A nanobody against an acyl carrier protein, variant by variant

The starting design was a 116-residue nanobody (VHH) modelled against an acyl carrier protein from Micrococcales. It sat on a largely hydrophobic patch formed by the target's helices and an adjoining loop. Everything said here about structures and binding comes from computed predictions, with nothing measured.

Target sequence: MIDDATLRTILSTHLPEADAAERALADPEASLFELGLDSIATFALLDDLAAAGVQAEFTELIARPTVSFLREASQR

Starting binder sequence: QLQLVESGGGLVQAGGSLRLSCTASGSTDFMGWFRQGPGKEREFVAVIIIGDGPKYYVDSVKGRFTISRDNAKNTLYLQMNSLKSEDTAVYYCAALGEEPGNKMYWGKGTRVTVSS

Numbering runs sequentially along each chain, with no antibody scheme applied. On the binder, F30 lay against target F33 and I62, F34 against I62 and A63, and F44 against T59 and I62. Around them, binder V47 met target F58, I49 met S39, Y56 met F43, and L96 met F33. Binder D29 hydrogen-bonded to target S39, and binder N102 to the backbone of target G36 and L37. Each design was made from the best one up to that point, called the parent sequence, and compared with it.

The series began with F30->S, at the ring resting on target F33 and I62. Edited this way, the binder was predicted to bind less strongly. The model could no longer place it on the target with confidence. Serine is small and polar, and probably left bare the hydrophobic surface that phenylalanine had covered.

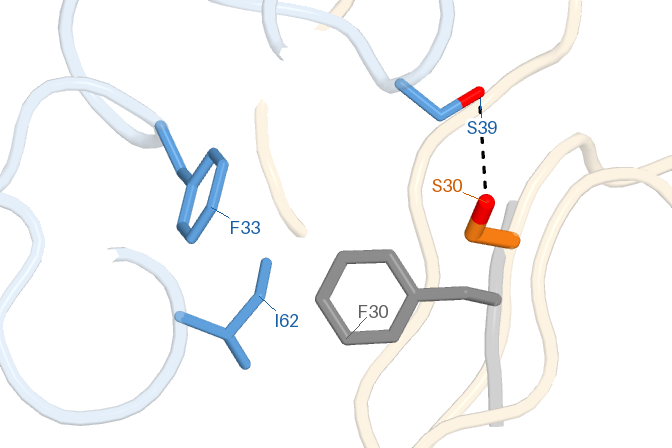
F30->S beside target F33, S39 and I62, with the old side chain gray, the new one orange and target residues blue. Only one of the repeated predictions is pictured each time, with dashes for its possible hydrogen bonds; some don't hold up in repeat predictions, and the text doesn't count them.

D29->Y replaced an aspartate that hydrogen-bonded to both the backbone and the side chain of target S39, while sitting near the like charge of target D38. With this variant adopted, the modelled binder held the target more loosely. No reliable pose emerged. Any relief of charge repulsion was apparently outweighed, perhaps because a bulky ring cannot reproduce the close hydrogen bonding of a short carboxylate.

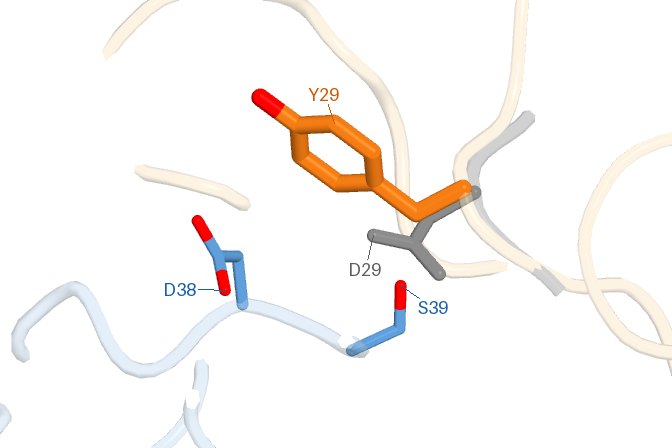
D29->Y with target D38 and S39.

In N102->F + M104->V, the asparagine had bonded to the backbone of target G36 and L37, and the methionine had only grazed target F33 and I62. The pair was a predicted loss for binding. Its placement was uncertain, so no new contacts could be read. A phenylalanine side chain cannot form such hydrogen bonds, but the shorter residue at 104 may have mattered too.

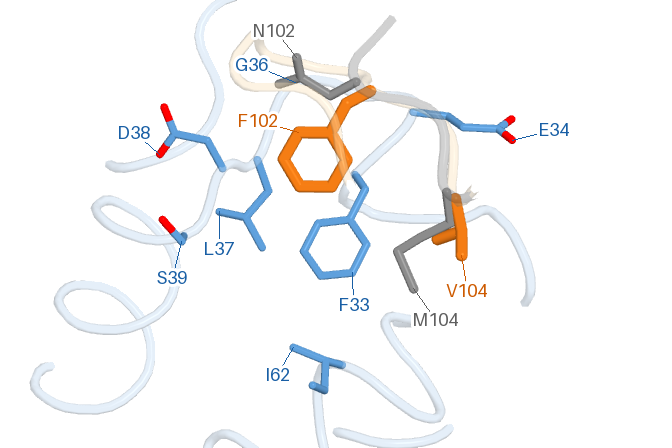
N102->F + M104->V laid onto the earlier design's pose, with target residues including F33, G36, L37 and I62.

L96->T + M104->I changed that same methionine along with the leucine lying on target F33. When binding was computed for this variant, the result was a loss relative to the parent sequence. It too lacked a dependable pose. Threonine is a shorter, more polar partner for an aromatic ring than leucine, though its effect could not be separated from that of the isoleucine.

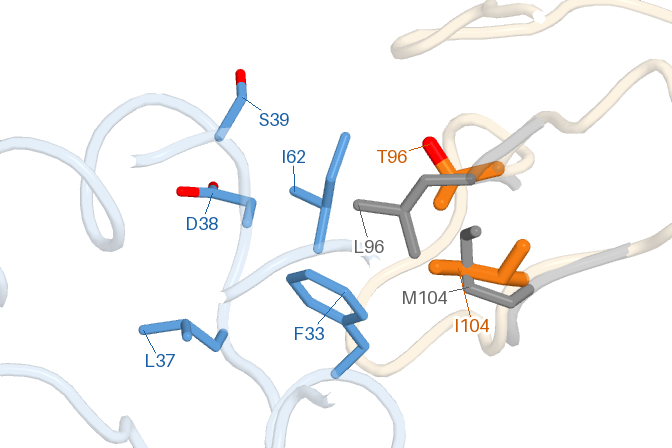
L96->T + M104->I laid onto the earlier design's pose, with target residues including F33, D38 and I62.

K103->P replaced a lysine that just brushed target E34. Predicted affinity following this edit turned out higher, and the design became the parent sequence. The proline packed against E34, while binder N102 gave up its hydrogen bond to the backbone of target L37. A lysine near a glutamate looks attractive on paper, but these two had hardly engaged. Proline restricts the backbone, and may have held this binder loop in a shape that suited the target.

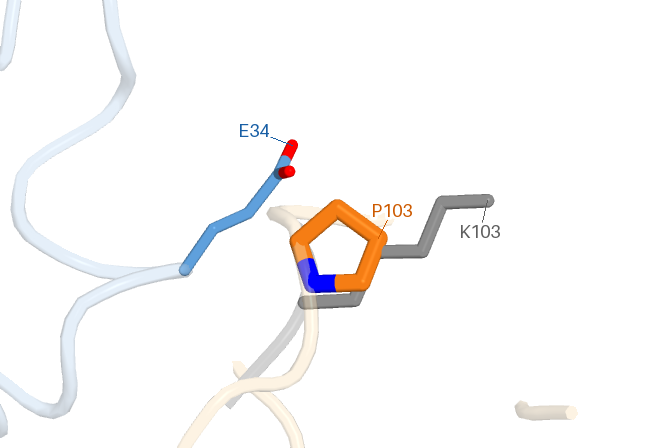
K103->P with target E34.

N102->S came next, at an asparagine that by now only skimmed target F33 and E34. With serine swapped in, the nanobody ended up a stronger binder in the prediction, and the edit was carried forward alongside P103. Serine touched the same two residues just as lightly, and binder M104 stopped packing against target F33. The contacts did not explain the gain, although a smaller residue might sit more comfortably beside the proline.

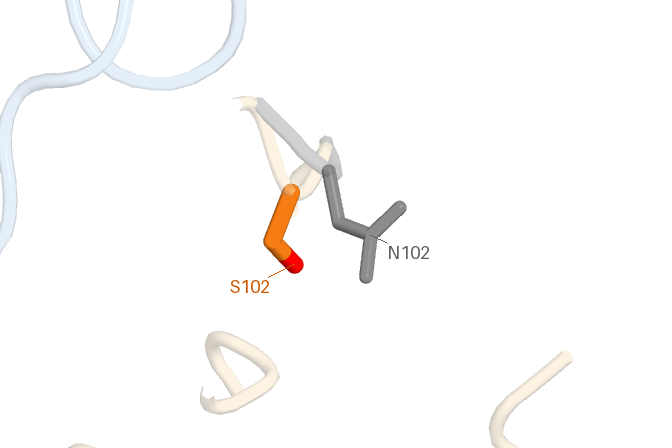
N102->S, with no target residue close enough to be drawn.

K55->T altered a lysine that had no consistent contact with the target. So edited, the binder was expected to bind about as strongly as before, and the parent sequence stayed as it was. Threonine found no lasting partner either, which suggested that the charge here mattered little.

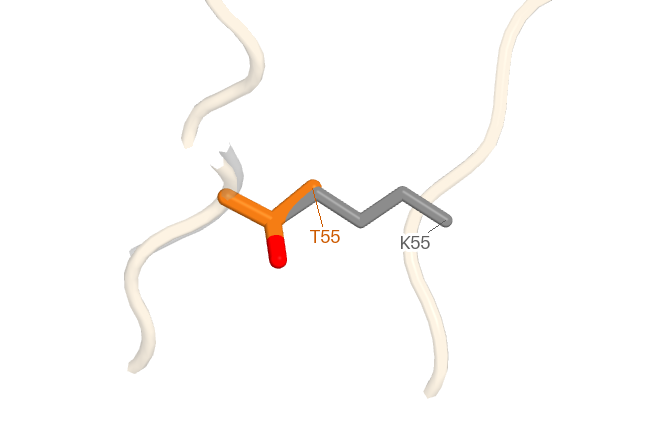
K55->T, with no target residue near enough to show.

Y56->N + G101->R changed a tyrosine that now rested on target F43 and T59, and a glycine in glancing contact with target F33, E34 and G36. Once both edits were in, the binder was predicted to bind far more loosely. The model did not settle on a pose. Losing the aromatic packing was one plausible cause, and forcing a long, charged side chain into a glycine position was another.

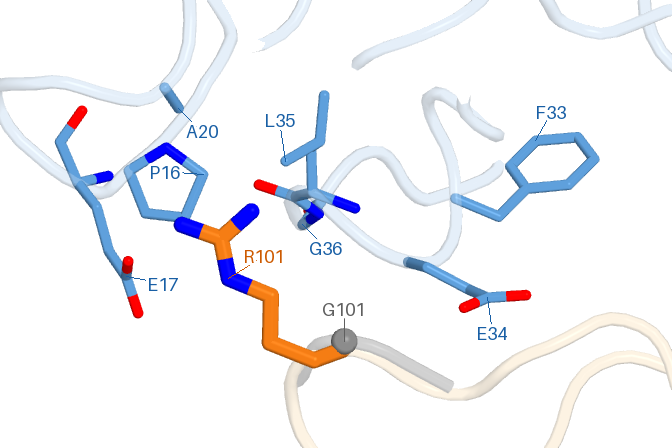
G101->R laid onto the earlier design's pose, with target residues including E17, F33, E34 and G36.

Y56->T + G101->T put threonine in place of the same two residues, the ring on target F43 and T59 and the glycine near target G36. Binding was again computed, and the result was a large loss relative to the parent sequence. There was no trustworthy pose here either. Since two quite different pairs of replacements fared alike, the trouble probably lay in what had been removed: the tyrosine's ring, the glycine's backbone freedom, or both.

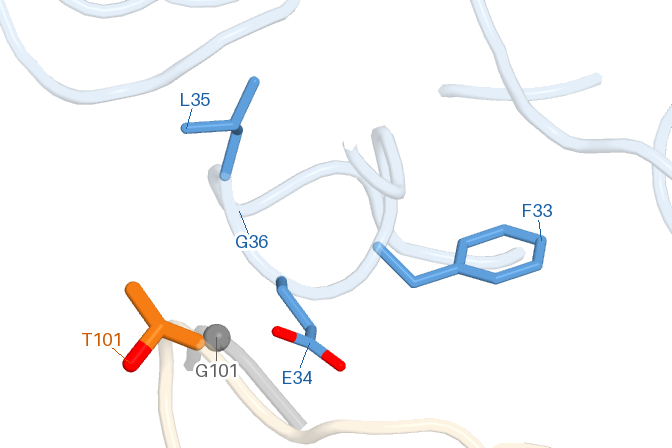
G101->T with target F33, E34, L35 and G36.

D29->Q + V47->M lengthened both the residue bonded to target S39 and the valine, which in this parent sequence leaned on target I62. The combination was a loss for modelled binding. Glutamine kept the hydrogen bonds to S39 and packed against target D38 without the like charge, while methionine reached target F58 as well as I62. These contacts looked favorable and did not account for the result.

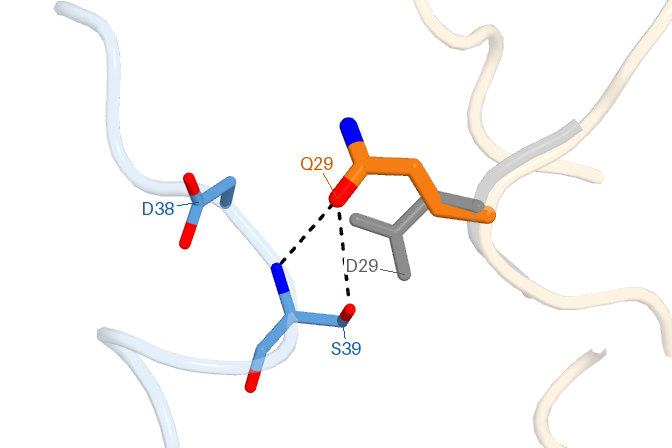
D29->Q with target D38 and S39.

V47->T changed the valine on target I62 by itself, exchanging a methyl group for a hydroxyl. Computed affinity turned out much lower. Threonine lay against target F58 and I62. Elsewhere, binder Y56 picked up target F58 and binder M104 regained target F33, but binder F34 came off I62. With the side chain's shape nearly unchanged, the likely cost was burying a polar group among hydrophobic neighbors.

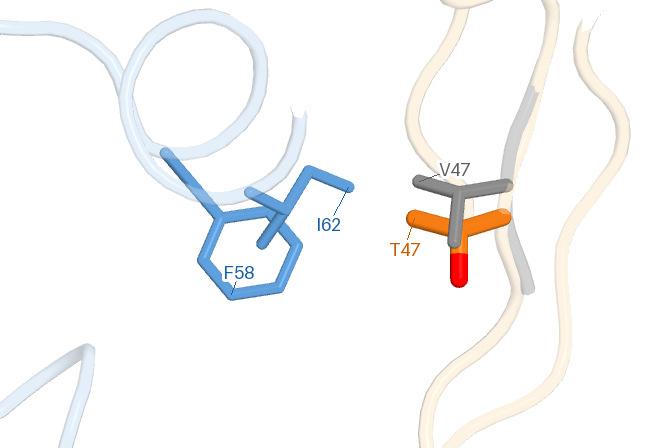
V47->T with target F58 and I62.

In S102->I + M104->L, the serine had lightly touched target F33 and E34, and the methionine had packed against target I62. Swapping in the pair left a much weaker predicted binder. Isoleucine only grazed F33, and leucine only grazed I62. Leucine may have lacked methionine's reach, or a bulky hydrophobic residue at 102 may have disturbed the loop; this design could not distinguish the two.

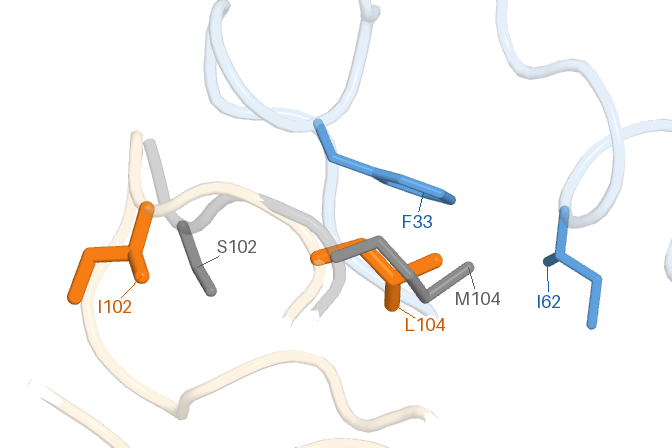
S102->I + M104->L with target F33 and I62.

V47->A + Y56->K replaced the valine on target I62 and the tyrosine on target F43 and T59. With these edits, the binder was expected to bind far less strongly. Alanine made no regular contact, and lysine kept F43 but not T59. Binder F30 also left target F33, while binder M104 moved against it. Both edits removed hydrophobic bulk, and either could have loosened the packing.

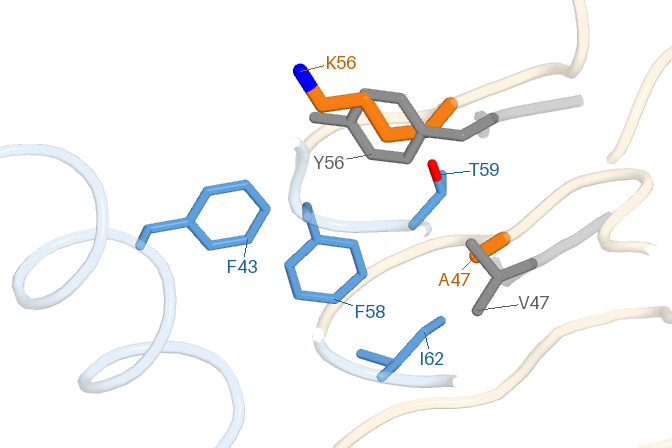
V47->A + Y56->K with target F43, F58, T59 and I62.

P54->S + E98->L involved two residues that had no persistent contact with the target. Once this variant was in place, the modelled binder bound far more tightly, and it became the parent sequence, retaining S102 and P103. Neither new residue touched the target consistently, so direct contacts offered no explanation. Removing the proline may have let its loop relax, and removing a negative charge may have helped against an acidic target. Neither edit was tried alone, so the credit belonged to the pair.

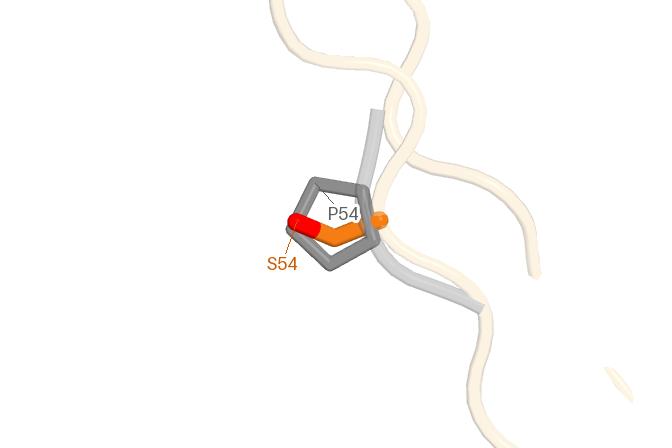
P54->S, with no target residue within drawing distance.

D29->S + Y56->I changed the aspartate bonded to target S39 and the tyrosine spanning target F43 and T59. Together they were a large predicted loss for binding. Serine made only faint contact with S39, without the hydrogen bonds, and isoleucine kept T59 but not F43. Binder F44 lost target I62, and binder V47 lost both F58 and I62. Weakening two anchors at once seemed to have unsettled the hydrophobic center as well.

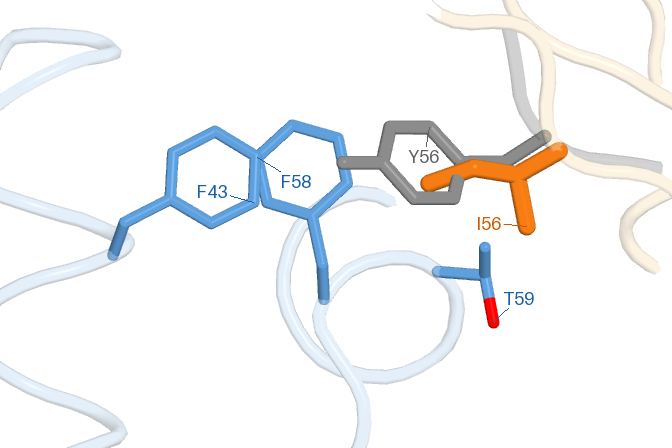
Y56->I with target F43, F58 and T59.

P103->R put a positive charge where proline had packed against target E34. When this variant's binding was modelled, the result fell far below that of the parent sequence. Arginine still lay on E34, but contacts shifted elsewhere. Binder F30 and V47 lost target F58 and binder M104 lost target I62, while binder Y56 gained F58 and binder L96 gained target D38. Proline had now outranked both lysine and arginine, suggesting that loop shape counted for more here than charge pairing.

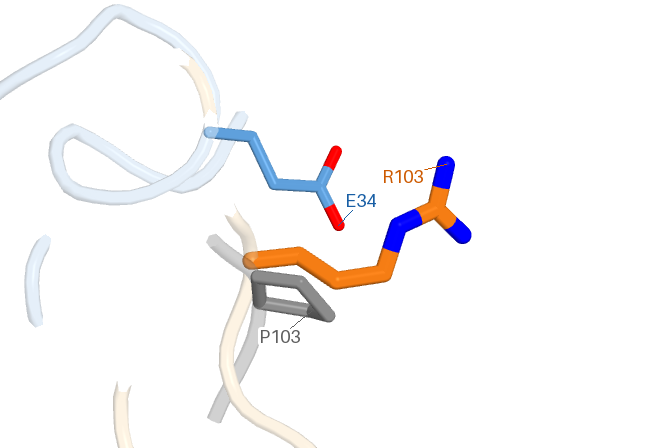
P103->R with target E34.

I49->W enlarged an isoleucine nestled among target S39, F43 and F58. Predicted affinity after the edit came out much lower. Tryptophan touched the same residues, but binder D29 no longer packed against S39 or sat near target D38, and binder M104 lost target I62. The large indole ring probably acted as a wedge, displacing other parts of the interface.

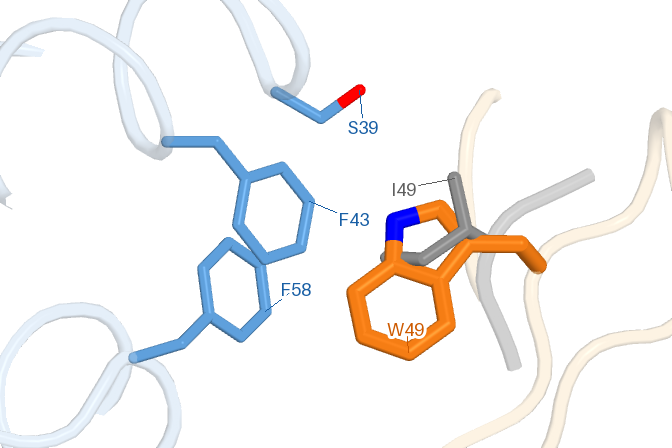
I49->W with target S39, F43 and F58.

V47->Y replaced the valine that now lay against both target F58 and I62. With tyrosine swapped in, the design ended up a far weaker binder by computation. The ring kept F58 but not I62. Binder D29 again lost its packing against target S39 and its closeness to D38, and binder F30 came off target F33. The site appeared to need valine's size as well as its nonpolar character, consistent with the designs carrying threonine, alanine and methionine there.

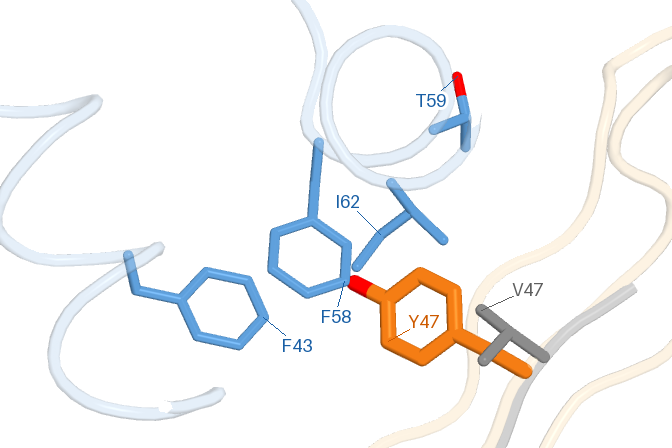
V47->Y with target F43, F58, T59 and I62.

The best design overall carried P54->S + E98->L + N102->S + K103->P. It ranked far above the start in predicted binding, and its interface was modelled with confidence.

Final binder sequence: QLQLVESGGGLVQAGGSLRLSCTASGSTDFMGWFRQGPGKEREFVAVIIIGDGSKYYVDSVKGRFTISRDNAKNTLYLQMNSLKSEDTAVYYCAALGLEPGSPMYWGKGTRVTVSS

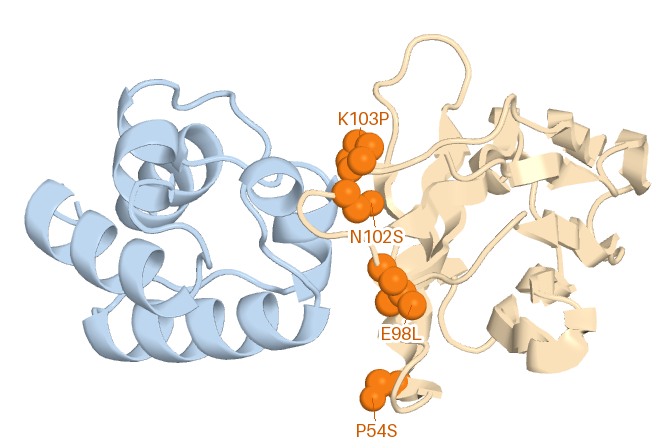
The whole final complex, with the target pale blue, the binder pale orange and the side chains that differ from the start as orange spheres.

Against this target, the predictions favored a closely fitted hydrophobic surface over target F33, F43, F58 and I62 and their neighbors T59 and A63. The binder supplied it with aromatic rings at F30, F34, F44 and Y56, and aliphatic side chains at V47, I49, L96 and M104. Single edits supported a ring at 30, a small nonpolar residue at 47 and a moderately sized one at 49. The case for Y56, L96 and M104 rested on paired edits, and that for F34 and F44 on contacts alone.

At the edges, the predictions favored binder D29 hydrogen-bonded to target S39 despite the nearby D38, and a proline at binder position 103 against target E34, with a small serine before it. They also favored binder S54 and L98 together, though neither was in steady contact. The edits to avoid were those that put polar groups into the hydrophobic patch, stripped away its aromatic cover, crowded binder positions 47 or 49 with large rings, or placed a long, positive side chain at 103.